A tryptophan sits in a loop of our target, a putative gamma-glutamylcyclotransferase from Rhodospirillales, and two helices of an 82-residue minibinder gather around its ring. Every structure and binding outcome here is computed rather than measured.

Target sequence: MTDDIQTRSMFFFGTLMDVEMLSAVLGRTPAAAEREAAFLRGMRRVYVANRPYPMLIPQAGGRVEGLLVHGLGDRDIERLGYYEGWEYVPEPVTVRTLAGREVATEMFTASSGVLPDSRDWKLDLWQRKHKPEALPKAVAAMAKLGRF

Starting binder: HSPLFQQLVRLFREIERMARDYIARPEPITSAELLELYKKLWAFMRIFRRLVRENPDDREMHRRIEEMHQTLRRLVEELEAQ

Here is the predicted structure of the unmutated complex.
């Protein structure tokens, strides 16, 4: 895309559903009007094996709740890419808002080679067990990029 | 070799050259330069994933693709350590 004035949306199904984490990564807090609950059909959210963060696997009849964020500019996408790492690729996805509206958007997906765990991943458990370490690490990582 | 594989090799060589040039110069990479590098790396990963998916039994191709991938990983890690 060569038009830098257009904004994009992204669907977050994992740790960046936590607005404090997302704000640290973006270097700003998205407005409440730019954030809304949404879900992805046909998937299940599980732990990556031996990791505290999640991945999606196919599941007939499955539903994954997440955070749809609008109004993302090029700087936001740069920061997200830096945080997620270049081996995670933005891919097209269609999600549904709680009001039933379908939204064509993107989400970061892992490259091949990760294995799922059998356990469902839950944001609230991650926030209690892992966020206290993860948030300072995210802030420190993004400080290296923020000099721009 | 397939046209898609040849495209991956060309993209790999371009990214490798860009990354080595950034590493060698005294000035740090800028935000605009890093974004441009990331766009090419994402294009590389998309082709990588497609080739693996479309050629599940081609072990030699998989080895060559993984070698390029590991080279780029080392270069990007070195660049980001600056």
């Amino acid at each position: 895309m060569t038009d830098d004035i257009q904004t994009r949306s992204m669907f977050f199904f994992g740790t960046l559903m936590d607005v404090e984490m997302l704000s640290a990564v973006l270097g700003r807090t998205p407005a409440a009007a730019e954030r809304e609950a949404a879900f992805l059909r046909g998937m299940r959210r599980v732990y990556v094996a031996n990791r505290p963060y999640p991945m999606l696997i196919p599941q007939a009849g499955g539903r994954v709740e997440g955070l749809l964020v609008h109004g993302l500019g090029d700087r936001d996408i740069e920061r997200l890419g830096y945080y997620e790492g270049w081996e995670y690729v933005p891919e097209p996805v269609t999600v549904r808002t709680l009001a039933g509206r379908e939204v064509a958007t993107e989400m970061f997906t892992a490259s091949s080679g990760v294995l799922p765990d059998s356990r469902d991943w839950k944001l609230d458990l991650w926030q209690r067990k892992h966020k206290p370490e993860a948030l300072p690490k995210a802030v420190a990582a993004m400080a290296k990029l923020g000099r721009f | 070799h397939s046209p898609l594989f040849q495209q991956l090799v060309r993209l790999f060589r371009e990214i490798e050259r860009m990354a080595r040039d950034y590493i060698a110069r005294p000035e740090p990479i800028t935000s605009a330069e890093l974004l441009e590098l990331y766009k090419k790396l994402w294009a590389f990963m998309r082709i990588f994933r497609r080739l693996v998916r479309e050629n599940p039994d081609d072990r030699e191709m998989h080895r060559r693709i993984e070698e390029m991938h590991q080279t780029l990983r080392r270069l990007v890690e070195e660049l980001e350590a600056q």

That tryptophan is the target's W86, and the binder meets it with helices 2 and 3. Each candidate makes substitutions in the parent sequence, the best design so far, and is compared with it.

## Candidate 1: R46P/L72W

The prediction for R46P/L72W shows essentially no effect on binding, so the parent sequence stays. Proline in helix 2 gives up arginine's contact with target V89 and its hydrogen bond to the target's P90 backbone, while position 72 still touches W86. The binder shifts and its S31 gains hydrogen bonds, which may compensate.

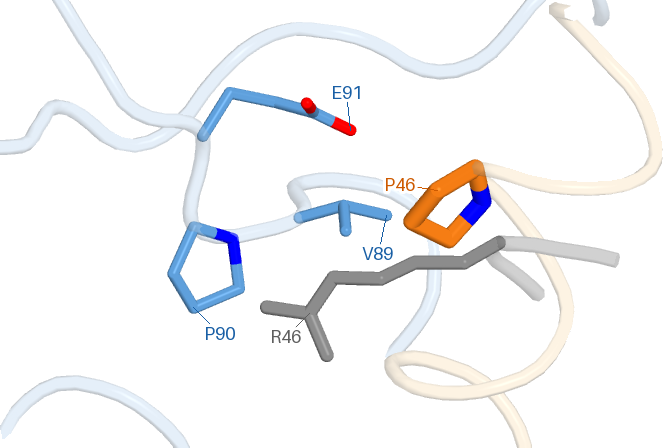
R46P beside target V89, P90 and E91, with the old side chain gray, the new one orange and target residues blue. The close-ups each come from a single predicted structure, whose polar contacts are dashed; a bond that most other predictions lack is treated as absent in the text.

## Candidate 2: K39Q/F48K

It would seem that K39Q/F48K leaves predicted affinity far higher, and both substitutions carry forward. Neither new helix 2 residue holds a contact with the target, and the old F48 only grazed target S112. Binder L35 now reaches target I77, but the contacts hardly explain so large a gain.

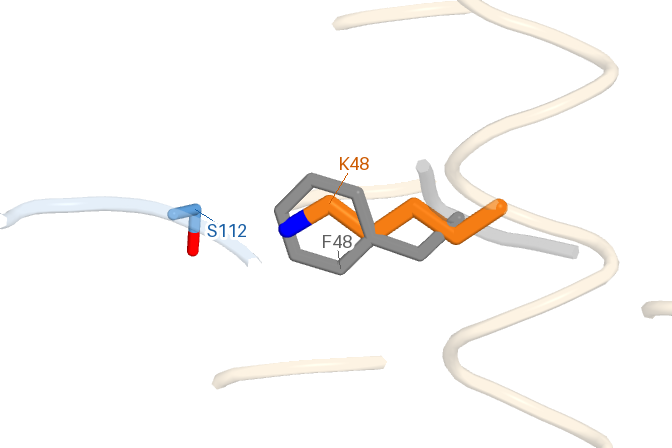
F48K, shown with target S112.

## Candidate 3: Y38F/M45E

Under Y38F/M45E, the interface is expected to become much weaker. Phenylalanine keeps tyrosine's packing against target G81, Y82 and W86, whereas glutamate loses methionine's contact with W86 and hydrogen-bonds to target S111. A charge may be costly in this greasy patch, though the missing hydroxyl could also matter.

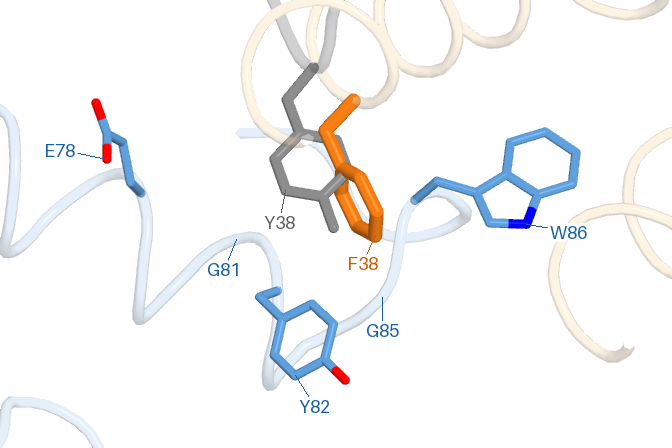
Y38F among target G81, Y82, G85 and W86.

## Candidate 4: W42V/V76Q

The computed effect of W42V/V76Q on binding is strongly unfavorable, and the binder can no longer be placed reliably. Its W42 spanned target I77, G81, W86, V89, P90 and F108, while its V76 rested against W86. Valine is probably too small to replace that ring, and polar glutamine may add to the damage.

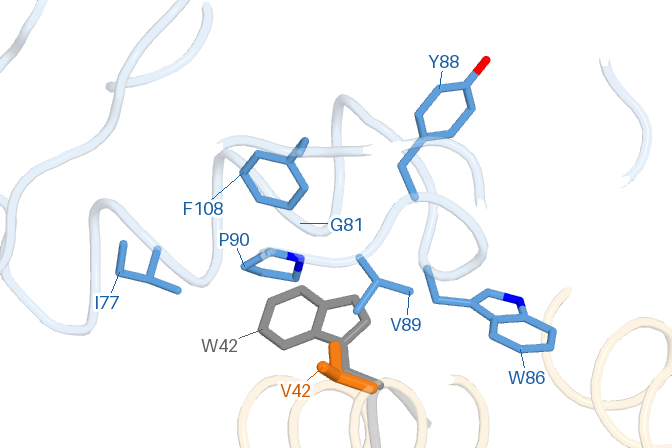
W42V laid onto the parent's pose, with target I77, G81, W86, V89, P90 and F108.

## Candidate 5: P28N/R73K

P28N/R73K appears to raise modelled affinity, and both join the parent sequence. In the binder's loop, asparagine brushes target R147 and F148, where proline had no lasting contact. Lysine in helix 3 preserves the salt bridge to target E87. Either change could be responsible.

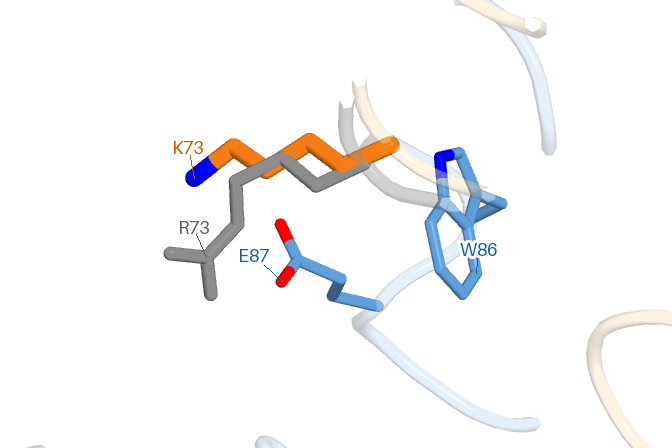
R73K beside target W86 and E87.

## Candidate 6: N28F/L41W

With N28F/L41W, the predicted interface becomes far weaker. Phenylalanine loses asparagine's light touch on the target's C-terminus. Tryptophan keeps leucine's contact with target W86 and hydrogen-bonds to its backbone, but the pose shifts and binder W42 loses its hold on W86. The larger ring may be crowding its neighbor.

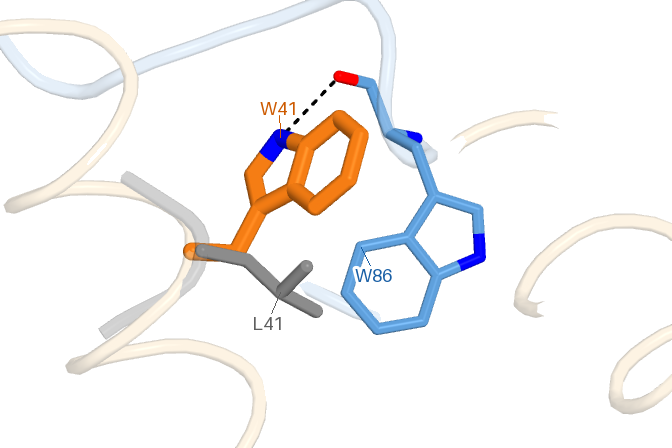
L41W beside target W86.

## Candidate 7: R49F/K73R

The prediction for R49F/K73R is sharply unfavorable for binding. Position 49 in helix 2 trades a salt bridge with target E91 for packing against target S111, while position 73 stays paired with target E87. The lost charge pair is a plausible cause, although K73R also undoes half of an earlier gain.

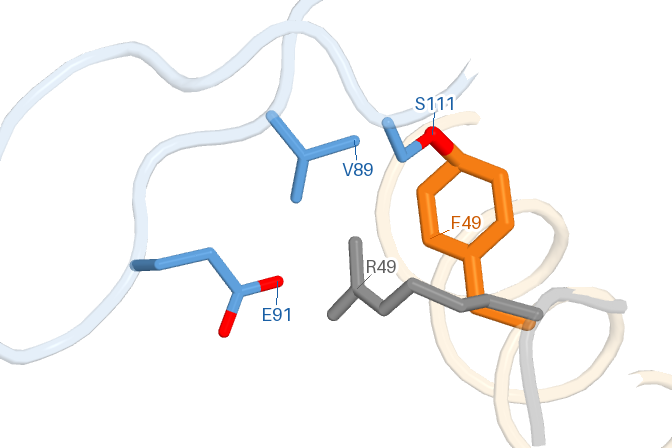
R49F near target V89, E91 and S111.

## Candidate 8: S31K/R46L

It would seem that S31K/R46L leaves computed affinity far lower. Lysine drops serine's hydrogen bonds to target R75 and E78. Leucine still touches target V89 but cannot make arginine's polar links to P90 and E91. Since binder R46 was replaced without cost in candidate 1, the trouble may be losing both helix 2 attachments together.

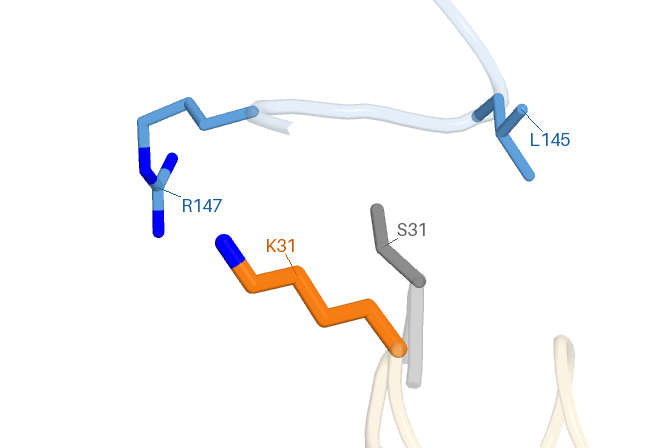
S31K near target L145 and R147, with the old binder laid onto the new pose.

## Candidate 9: L41Y/L79K

Under L41Y/L79K, the modelled interface weakens greatly. Position 79 has no stable target contact before or after. Tyrosine at 41 adds a hydrogen bond to the target's W86 backbone, and binder W42 again loses both its bond and its packing there. The repeat suggests that large aromatics at 41 compete with W42.

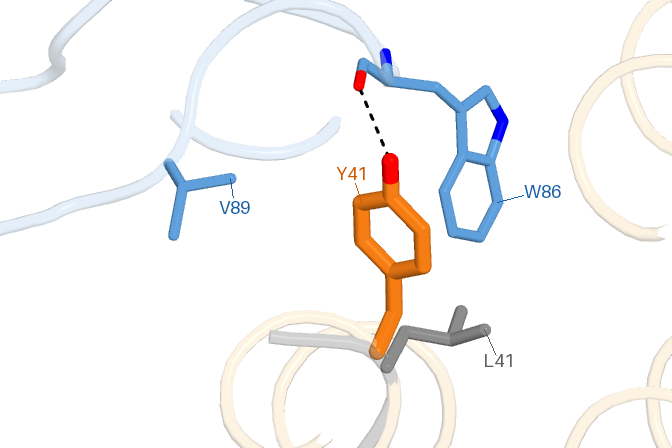
L41Y beside target W86 and V89.

## Candidate 10: N28T/Y38D

For N28T/Y38D, the expected effect on binding is very unfavorable. Aspartate only skims target G81, Y82 and W86, which tyrosine covered, and threonine loses the loop's faint contact with target R147 and F148. Glycine leaves room for a broad ring to lie against the target helix, so a short, charged replacement probably fits poorly.

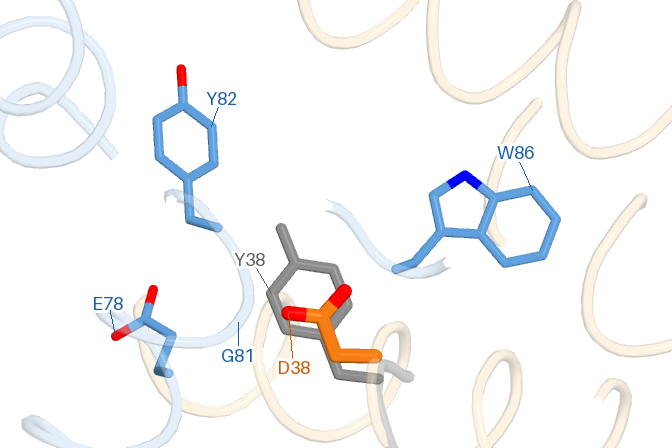
Y38D among target E78, G81, Y82 and W86.

## Candidate 11: L34R

L34R leaves predicted affinity higher and enters the parent sequence. This helix 2 arginine keeps leucine's packing against target E78 and F148, adding a salt bridge to the first and a hydrogen bond to the backbone of the second. Binder N28 and I29 also gain hydrogen bonds to the target's tail. These links apparently outweigh the nearby positive charge of target R75.

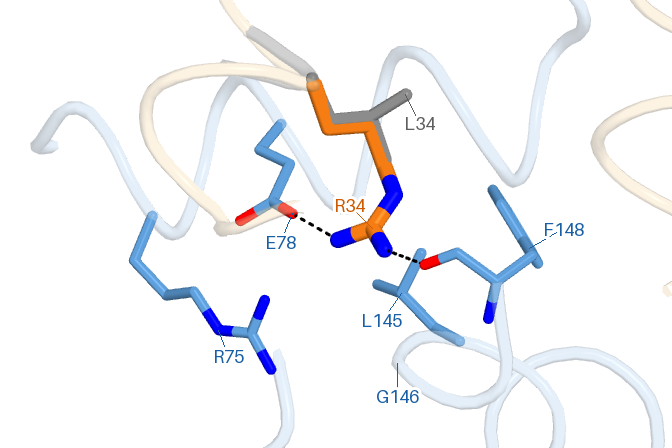
L34R among target R75, E78, L145 and F148.

## Candidate 12: L79I

Under L79I, the computed interface is neither clearly stronger nor weaker, so leucine stays. In the current parent, this helix 3 residue touches target F148, whereas isoleucine does not. Binder N28 also loses hydrogen bonds to the target's tail, suggesting that these edge contacts are dispensable.

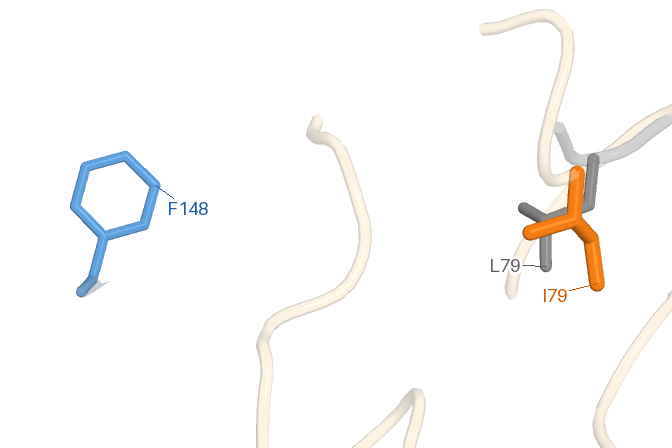
L79I, shown with target F148.

## Candidate 13: H69F/E80D

The prediction for H69F/E80D is unfavorable for binding. In helix 3, phenylalanine keeps histidine's packing against target W86 and E87 but cannot hydrogen-bond to E87. The shorter aspartate scarcely reaches target Y82 and loses F148. Either loss could account for the decline.

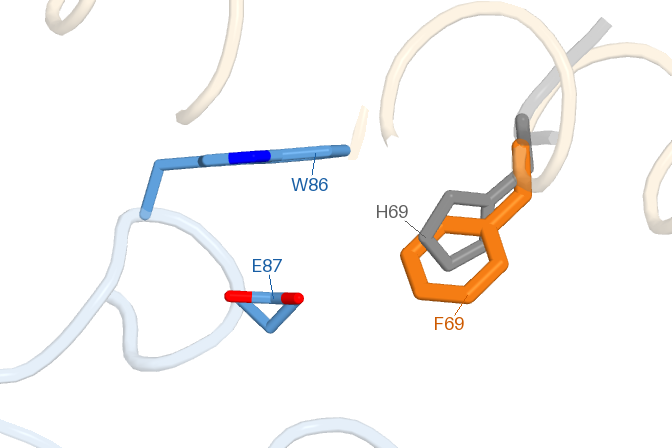
H69F beside target W86 and E87.

## Candidate 14: L41G/E80R

L41G/E80R seems to leave modelled affinity much lower. Glycine removes most of leucine's contact with target W86, and binder W42 loses its hydrogen bond there. Arginine retains glutamate's packing and adds a bond to the target's Y82 backbone. Glycine, which can also loosen a helix, is the likelier culprit.

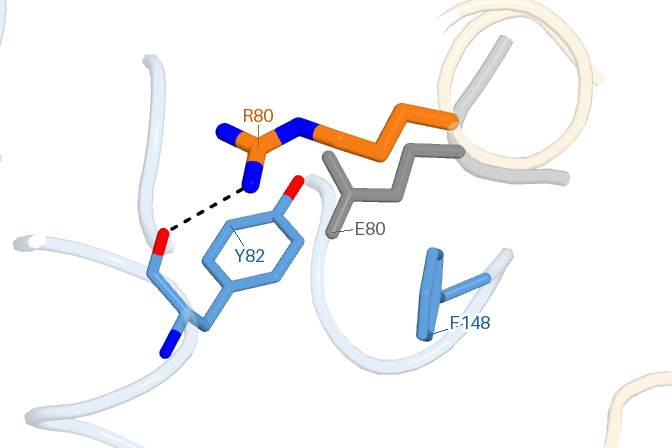
E80R beside target Y82 and F148.

## Candidate 15: Y38I/M45F

With Y38I/M45F, the interface is predicted to become far weaker. Isoleucine loses tyrosine's contact with target G81 and only grazes Y82. Phenylalanine stays against target W86 but exchanges methionine's contact with V89 for E87 and S111. Both newcomers are hydrophobic, so shape probably matters as well as greasiness.

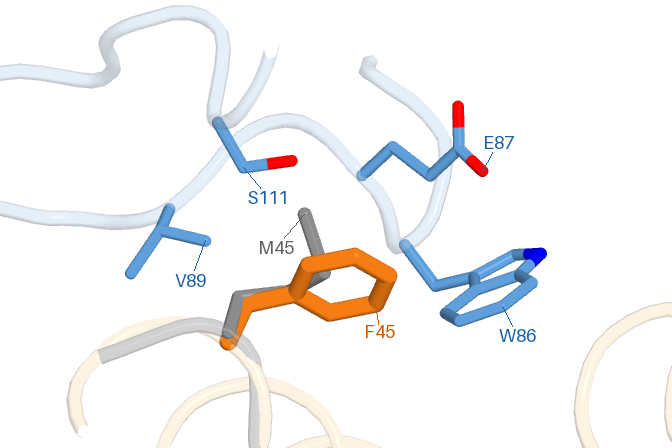
M45F among target W86, E87, V89 and S111.

## Candidate 16: L41M/K73E

The computed effect of L41M/K73E on binding is unfavorable. Methionine touches target W86 as leucine did. Glutamate at 73 also lies against W86, but lysine's salt bridge to target E87 is gone. Reversing the charge beside an acidic partner is the more plausible cause.

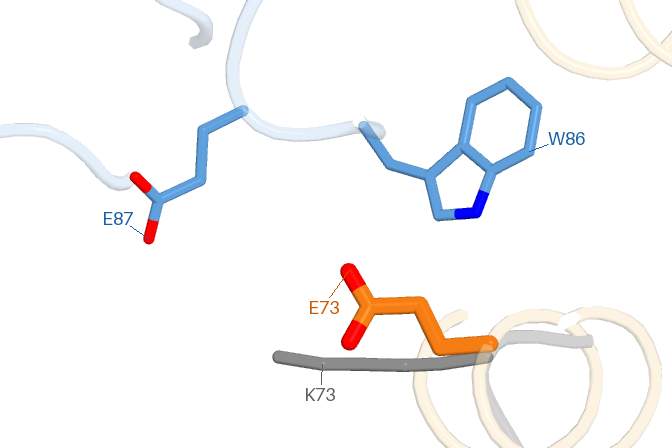
K73E beside target W86 and E87.

## Candidate 17: S31K/R34H

It would seem that S31K/R34H leaves predicted affinity about where it was, and the parent sequence stands. Lysine replaces serine's hydrogen bonds to target R75 and E78 with packing, despite R75's like charge. Histidine swaps arginine's salt bridge with E78 for a hydrogen bond and lies against target Y82 and F148, perhaps enough to break even.

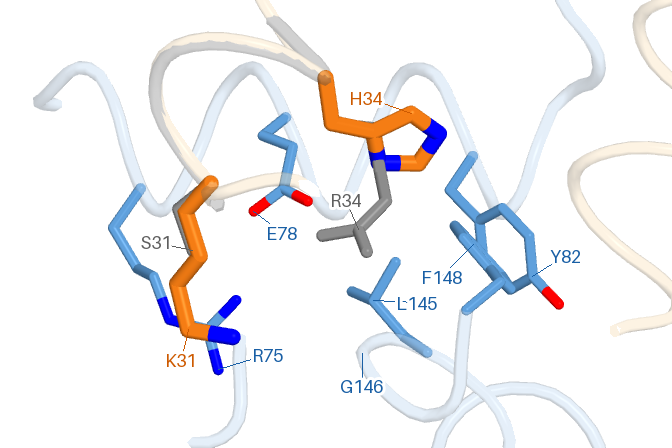
S31K/R34H among target R75, E78, Y82 and F148.

## What this target wants

The best design is candidate 11, which carries P28N/L34R/K39Q/F48K/R73K. It has a confidently modelled interface and is predicted to bind far better than the start.

Final binder: HSPLFQQLVRLFREIERMARDYIARPENITSAERLELYQKLWAFMRIKRRLVRENPDDREMHRRIEEMHQTLKRLVEELEAQ

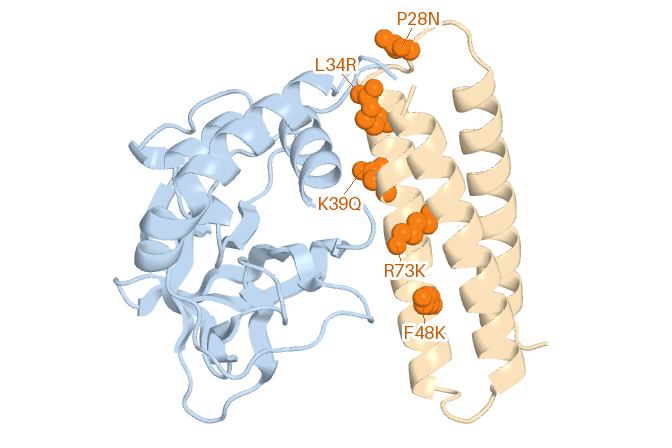
The final complex, with the target pale blue, the binder pale orange and side chains that differ from the start as orange spheres.

The predictions favor a closely fitted hydrophobic core on binder helix 2: a broad tryptophan at 42, tyrosine at 38 over target G81 and Y82, a medium aliphatic residue at 41 and flexible methionine at 45. Binder L72 and V76 help enclose target W86 from helix 3.

Around that core, they favor partners for the target's glutamates: binder R34 for E78, R49 for E91, and K73 and hydrogen-bonding H69 for E87. Polar Q39 and K48 are favored as a pair, for reasons the contacts leave unclear. Binder positions 31 and 46 tolerate change in some combinations, and 79 accepts isoleucine.

Most substitutions come in pairs, so individual blame is an inference. Still, the predictions argue against shrinking binder W42, removing the ring at 38, putting a large aromatic or glycine at 41, or giving up the positive charges at 49 and 73.